# Fitting a nanobody to a bacterial antibiotic biosynthesis monooxygenase

A surface that mixes carboxylates with hydrocarbon poses two problems for a binder. Charged groups need compensation for the water they lose, while nonpolar side chains need close cover. This site on a bacterial antibiotic biosynthesis monooxygenase posed both, with acidic helical residues alongside leucine, valine and methionine.

Target sequence: MKKMSITVSVSMQVSDFDEWKTMFDSRKSDREEAGINARAYRNVDEPNNACAIGTALSKEVFVSFFSQPVMQEALKNAGVLGPPEIKFLEEA

Starting nanobody sequence: QLQLVESGGGLVQAGGSLRLSCTASGSVLSMGWFRQGPGKEREFVAYIIVKTGIIYYADSVKGRFTISRDNAKNTLYLQMNSLKSEDTAVYYCAAVDREEGGTTVWGKGTRVTVSS

In silico complex, binder last:
Amino acid sequence: MKKMSITVSVSMQVSDFDEWKTMFDSRKSDREEAGINARAYRNVDEPNNACAIGTALSKEVFVSFFSQPVMQEALKNAGVLGPPEIKFLEEA
Amino acid sequence: QLQLVESGGGLVQAGGSLRLSCTASGSVLSMGWFRQGPGKEREFVAYIIVKTGIIYYADSVKGRFTISRDNAKNTLYLQMNSLKSEDTAVYYCAAVDREEGGTTVWGKGTRVTVSS
């Protein structure tokens, strides 16, 4: 059976990594409800560059989830600076 | 272990309607429909978050398809109107299992054929 999910990478510049991580953790159940599972990473060379990497049911479901006003507000309140860089990936 | 059973597929003329059903054997966090046409990759159709009622649709079906859910019957519906030949596909129900959060379960599919 073909792979049933897509890998998503989201890179963000944040004003305070710990504040962002608290928001990220608080949204775990919301992500799971939408079939999104992700882990948080910190760039070792740029500690306020936060990354979330995981899987989603499809690109369309992820985009719809991420575009919700409540999610956009959460990013802003968590100190995300500028638009996140999002990549949709398949295993090679 | 959560199981999903689809029904309602069949042969229908272009412009016609069909209603698909998917019944889950246990508690789900979200449910939706995907489809795979002949020689094509599987594509997203529609999805609903059970707790909030938030609904997502693929652009190709907006205005023609309606997703809904009967919580008492643990059943997801897809009302498909104004069917076109390009809607011909095997339609798969998918759900996120409440008991194993983040685990996605898929049905075996129900075939829809739209004849012109």

All structures and binding changes here were computed from modelled interfaces, and none was measured. Residues are numbered sequentially along each chain, without an antibody scheme. Each round made one or more swaps in the reference, meaning the best binder so far. The first reference was the starting nanobody, which could not be placed reliably on the target.

Round 1. The swap was isoleucine in place of Leu29, whose contacts were unknown. Predicted binding afterward was weaker. The variant also lacked a dependable pose, so no contact explained the loss, and leucine stayed.

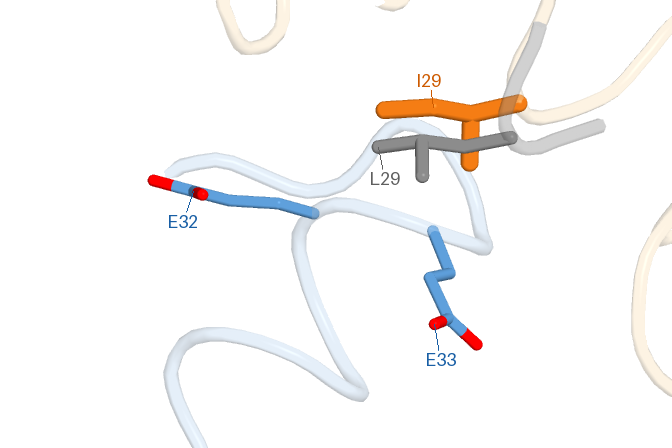
Isoleucine (orange) in place of binder Leu29 (gray), with target Glu32 and Glu33 in blue. The close-ups each come from a single predicted structure, whose polar contacts are dashed; the text goes by what most predictions agree on, which may be fewer bonds.

Round 2. This variant carried glutamate in place of Leu29 and leucine in place of Val96, neither of which had known partners. The computed verdict was an impaired binder. Its placement remained uncertain, and the effects of the two swaps could not be separated.

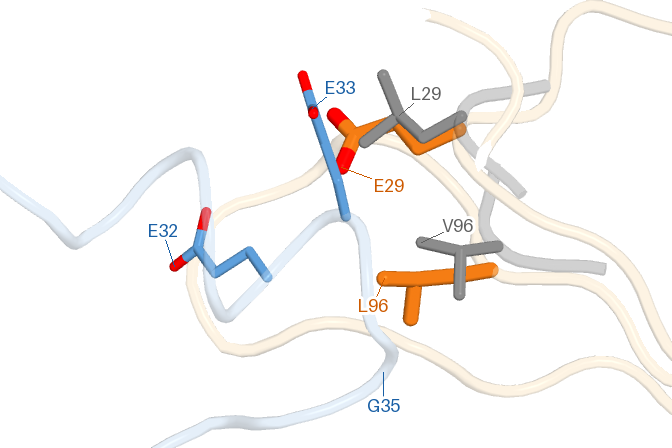
Glutamate in place of Leu29 and leucine in place of Val96, with target Glu32, Glu33 and Gly35.

Round 3. Arginine went in place of Lys51, whose contacts were likewise unknown. The swap was predicted to benefit binding and entered the reference. A credible pose emerged, with Arg51 forming salt bridges to target Asp30 and Glu33 and lying against the latter. Those acids sat about a helical turn apart, and arginine's broad guanidinium group probably spanned them better than lysine's compact amine.

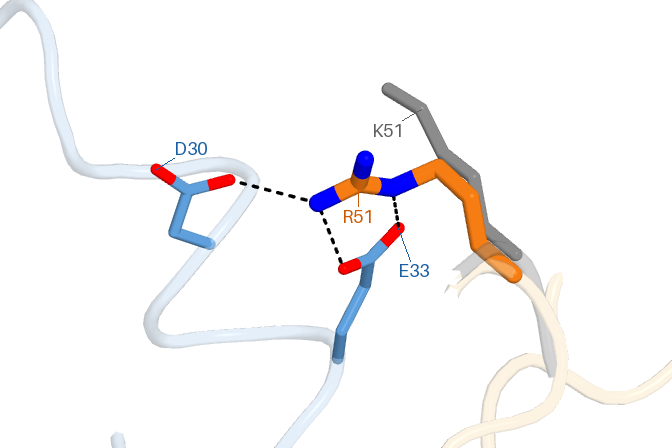
Arginine in place of Lys51, with target Asp30 and Glu33.

Round 4. This round examined glutamine in place of Gly102, a residue of the binder's third hypervariable loop whose backbone hydrogen-bonded to target Asn37. Modelled binding was essentially unaffected, and glycine stayed. Gln102 rested against target Asn37 without that bond, while binder Arg42 gained a hydrogen bond to the backbone of target Met4. Gains and losses may have cancelled.

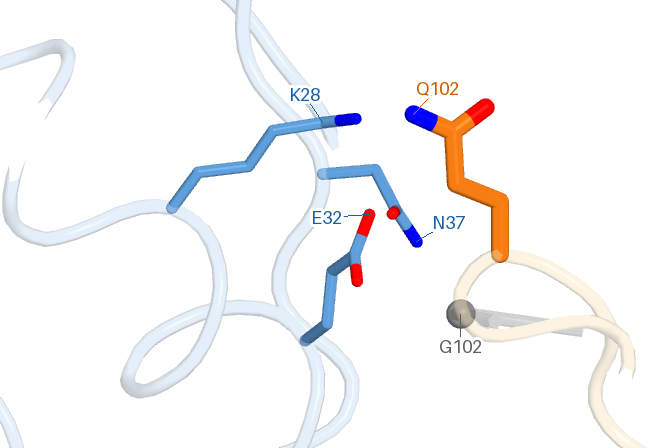
Glutamine in place of Gly102, with target Lys28, Glu32 and Asn37.

Round 5. Proline went in place of Gly101, which grazed target Glu32, and glutamate in place of Gly102, the backbone partner of target Asn37. The predicted effect, judged against the reference, was an improvement, and both were kept. Pro101 settled against target Glu32, and Glu102 against target Asn37. Replacing two flexible glycines may have lowered the cost of ordering the loop, though neither swap was tested alone.

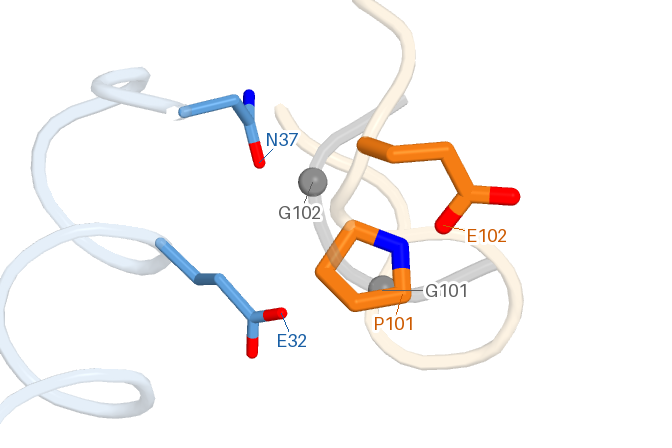
Proline in place of Gly101 and glutamate in place of Gly102, with target Glu32 and Asn37.

Round 6. Alanine went in place of Arg51, which bridged target Asp30 and Glu33. Incorporating it was expected to reduce affinity sharply. The binder could no longer be positioned with confidence. A methyl group offers neither charge nor reach, so the result suggested that the salt bridges had anchored the pose.

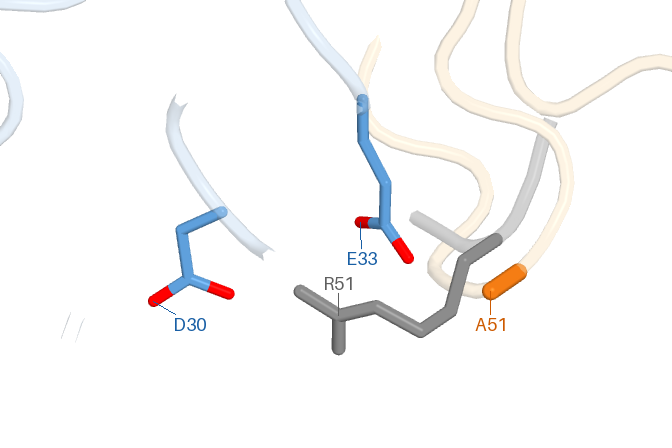
Alanine in place of Arg51, with target Asp30 and Glu33.

Round 7. Isoleucine went in place of Leu29, which now leaned on target Glu33, and lysine in place of Arg51, the partner of target Asp30 and Glu33. Predicted binding afterward was far weaker, and the pose became uncertain again. Both swaps probably contributed, since rounds 1 and 3 had separately favored leucine and arginine. Positive charge alone seemed insufficient at position 51.

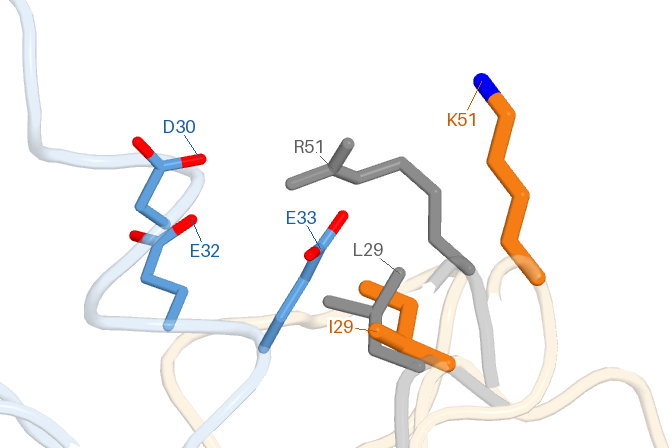
Isoleucine in place of Leu29 and lysine in place of Arg51, with target Asp30, Glu32 and Glu33.

Round 8. This variant had asparagine in place of Glu102, which lay against target Asn37. The computed verdict was a roughly equivalent binder, so glutamate stayed. Asn102 made the same contact, suggesting that it did not depend on a negative charge.

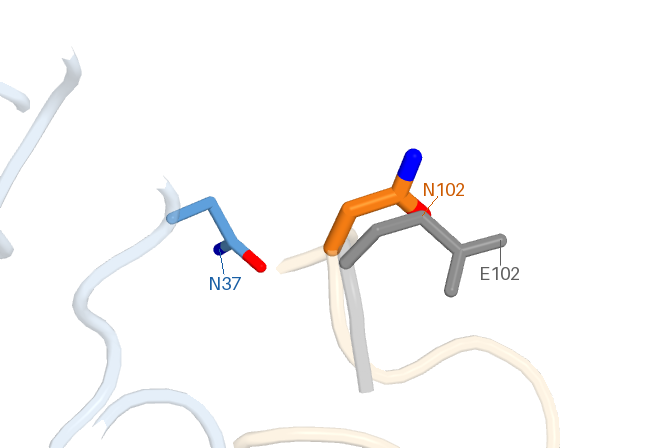
Asparagine in place of Glu102, with target Asn37.

Round 9. Lysine went in place of Ile49, which nestled against target Glu33 and Ala34. The swap was predicted to be severely detrimental to binding, and no trustworthy pose remained. Despite the nearby acids, this position apparently served as a close nonpolar contact, where lysine would lose water without necessarily reaching a carboxylate.

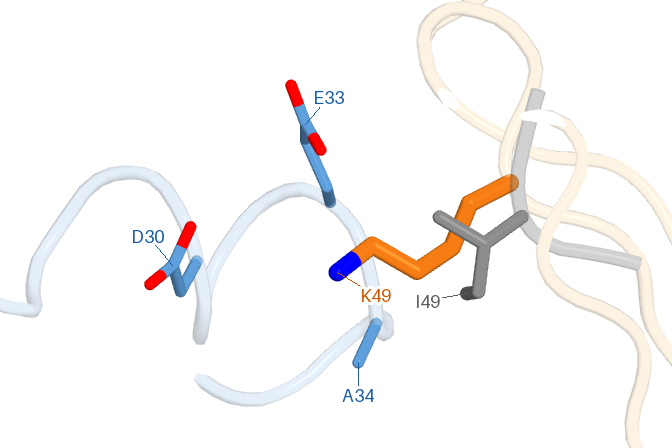
Lysine in place of Ile49, with target Asp30, Glu33 and Ala34.

Round 10. This round examined glycine in place of Ser30, which hydrogen-bonded to the backbone of target Glu33. Modelled binding was enhanced, and glycine joined the reference. Gly30 only brushed that glutamate, but binder Tyr47 now bonded to its backbone. Removing the serine side chain may have let the tyrosine take over with better geometry, a reason to look beyond the swapped residue.

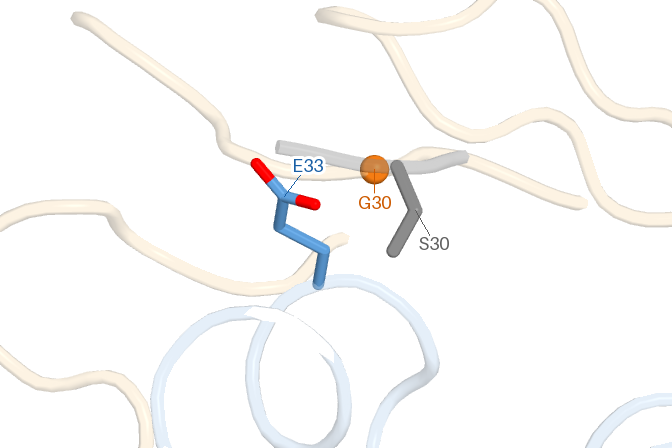
Glycine in place of Ser30, with target Glu33.

Round 11. Threonine went in place of Ile55, which had no lasting contact with the target. The predicted effect against the reference was about neutral, and isoleucine stayed. Thr55 found no regular partner either, which probably explained why the added polarity mattered little.

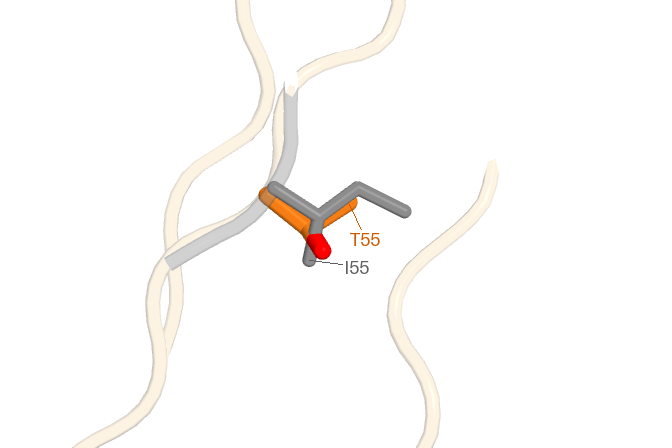
Threonine in place of Ile55, with no target residue near enough to draw.

Round 12. Valine went in place of Ile49, which covered target Glu33 and Ala34, and proline in place of Arg51, which paired with target Asp30 and Glu33. Incorporating both was expected to reduce affinity. Each new residue still met target Glu33, but the salt bridges and position 49's contact with target Ala34 were gone, and either loss could have mattered. The contacts did not explain why the drop was milder than with alanine in round 6.

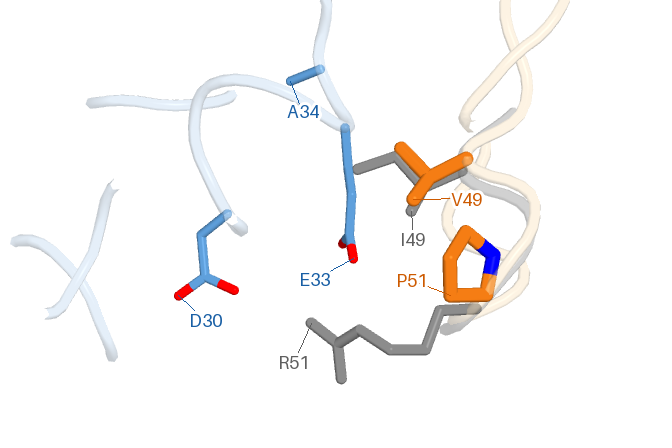
Valine in place of Ile49 and proline in place of Arg51, with target Asp30, Glu33 and Ala34.

Round 13. Lysine went in place of Leu29, which by now lay across target Glu32 and Glu33, and serine in place of Gly30, which skimmed the latter. Predicted binding afterward was much weaker. Lys29 formed a salt bridge with target Glu32 and still touched target Glu33, whose backbone again bonded to Ser30. Binder Tyr47, however, lost its own bond to that backbone and its packing against target Ala34. Undoing round 10 probably explained part of the loss, while lysine's share remained unknown.

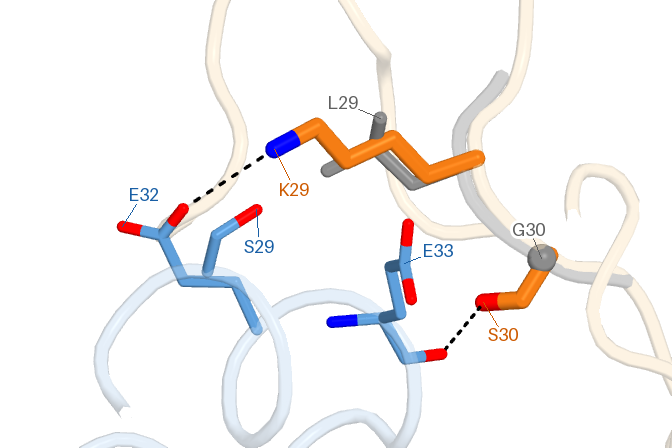
Lysine in place of Leu29 and serine in place of Gly30, with target Ser29, Glu32 and Glu33.

Round 14. Threonine went in place of Tyr47, and phenylalanine in place of Ile54. The tyrosine had bonded to the backbone of target Glu33 and covered target Ala34 and Leu57, while the isoleucine had just reached target Gln68. The computed verdict was a greatly impaired binder. Phe54 pressed against target Gln68, but Thr47 held no stable contact, and binder Leu29 parted from target Glu32. Losing the tyrosine was a plausible cause, although this pair could not establish it.

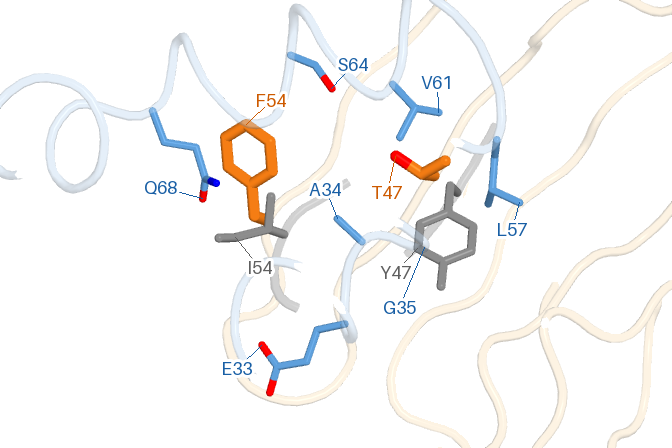
Threonine in place of Tyr47 and phenylalanine in place of Ile54, with target residues including Glu33, Ala34, Leu57 and Gln68.

Round 15. Serine went in place of Tyr47, the partner of target Glu33, Ala34 and Leu57. Applied alone, this swap was predicted to be strongly detrimental to binding. Ser47 merely grazed target Val61, and binder Leu29 again lost target Glu32. A hydroxyl on a short side chain apparently could not replace a ring that both covered nonpolar surface and carried its hydroxyl to the target's backbone.

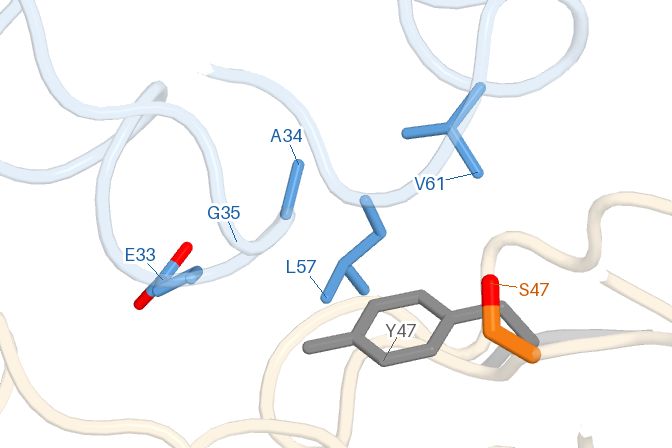
Serine in place of Tyr47, with target Glu33, Ala34, Gly35, Leu57 and Val61.

Round 16. This round examined leucine in place of Val96, which lightly touched target Glu32 and Gly35, and histidine in place of Glu102, which rested on target Asn37 near the like charge of target Glu32. Modelled binding was diminished. His102 kept the packing without the charge conflict, and Leu96 added a faint touch on target Glu33. Elsewhere, binder Leu29 lost target Glu32 and Glu33, and binder Phe44 lost target Glu60, which now lay near the like charge of binder Asp59. The binder may have shifted, though neither swap could be singled out.

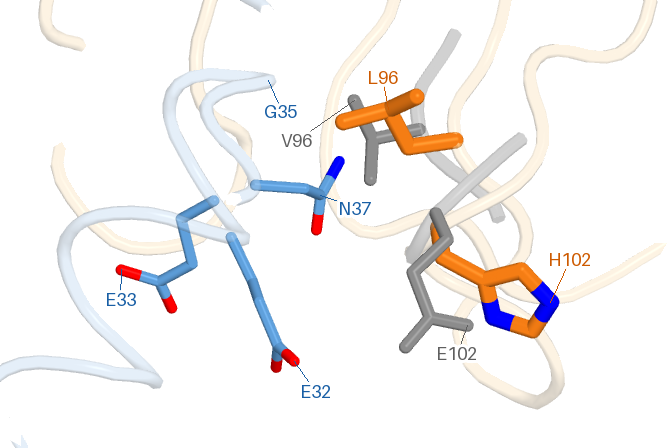
Leucine in place of Val96 and histidine in place of Glu102, with target Glu32, Glu33, Gly35 and Asn37.

The best design overall was the reference from round 10, with glycine in place of Ser30, arginine in place of Lys51, proline in place of Gly101 and glutamate in place of Gly102. Its predicted binding was far better than that of the starting nanobody, and its interface was modelled with moderate confidence.

Final nanobody sequence: QLQLVESGGGLVQAGGSLRLSCTASGSVLGMGWFRQGPGKEREFVAYIIVRTGIIYYADSVKGRFTISRDNAKNTLYLQMNSLKSEDTAVYYCAAVDREEPETTVWGKGTRVTVSS

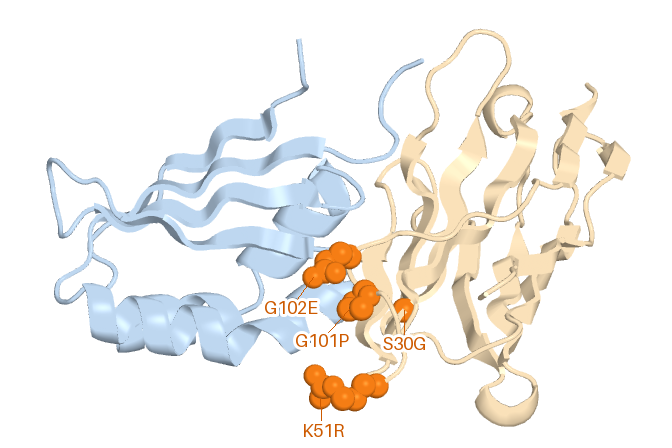
The final complex, with the target in pale blue, the binder in pale orange and the side chains that differ from the start as orange spheres.

Against this target, the predictions favored a binder that met the acidic helix with well-placed charge and close packing. Binder position 51 did best with arginine reaching target Asp30 and Glu33, supported by nonpolar Leu29 and Ile49. Position 47 called for tyrosine, covering target Ala34 and Leu57 and bonding to the helix backbone when position 30 was glycine. Pro101 and Glu102 helped as a pair, although asparagine served about equally at 102.

Binder Phe34, Phe44, Thr104 and Trp106 covered the surface around target Met4, Leu57 and Val61, and binder Glu41 paired with target Lys2, but these positions were never varied. The predictions argued against shrinking binder residues 47 or 51, restoring serine at 30, or putting lysine at 49 simply because acids lay nearby.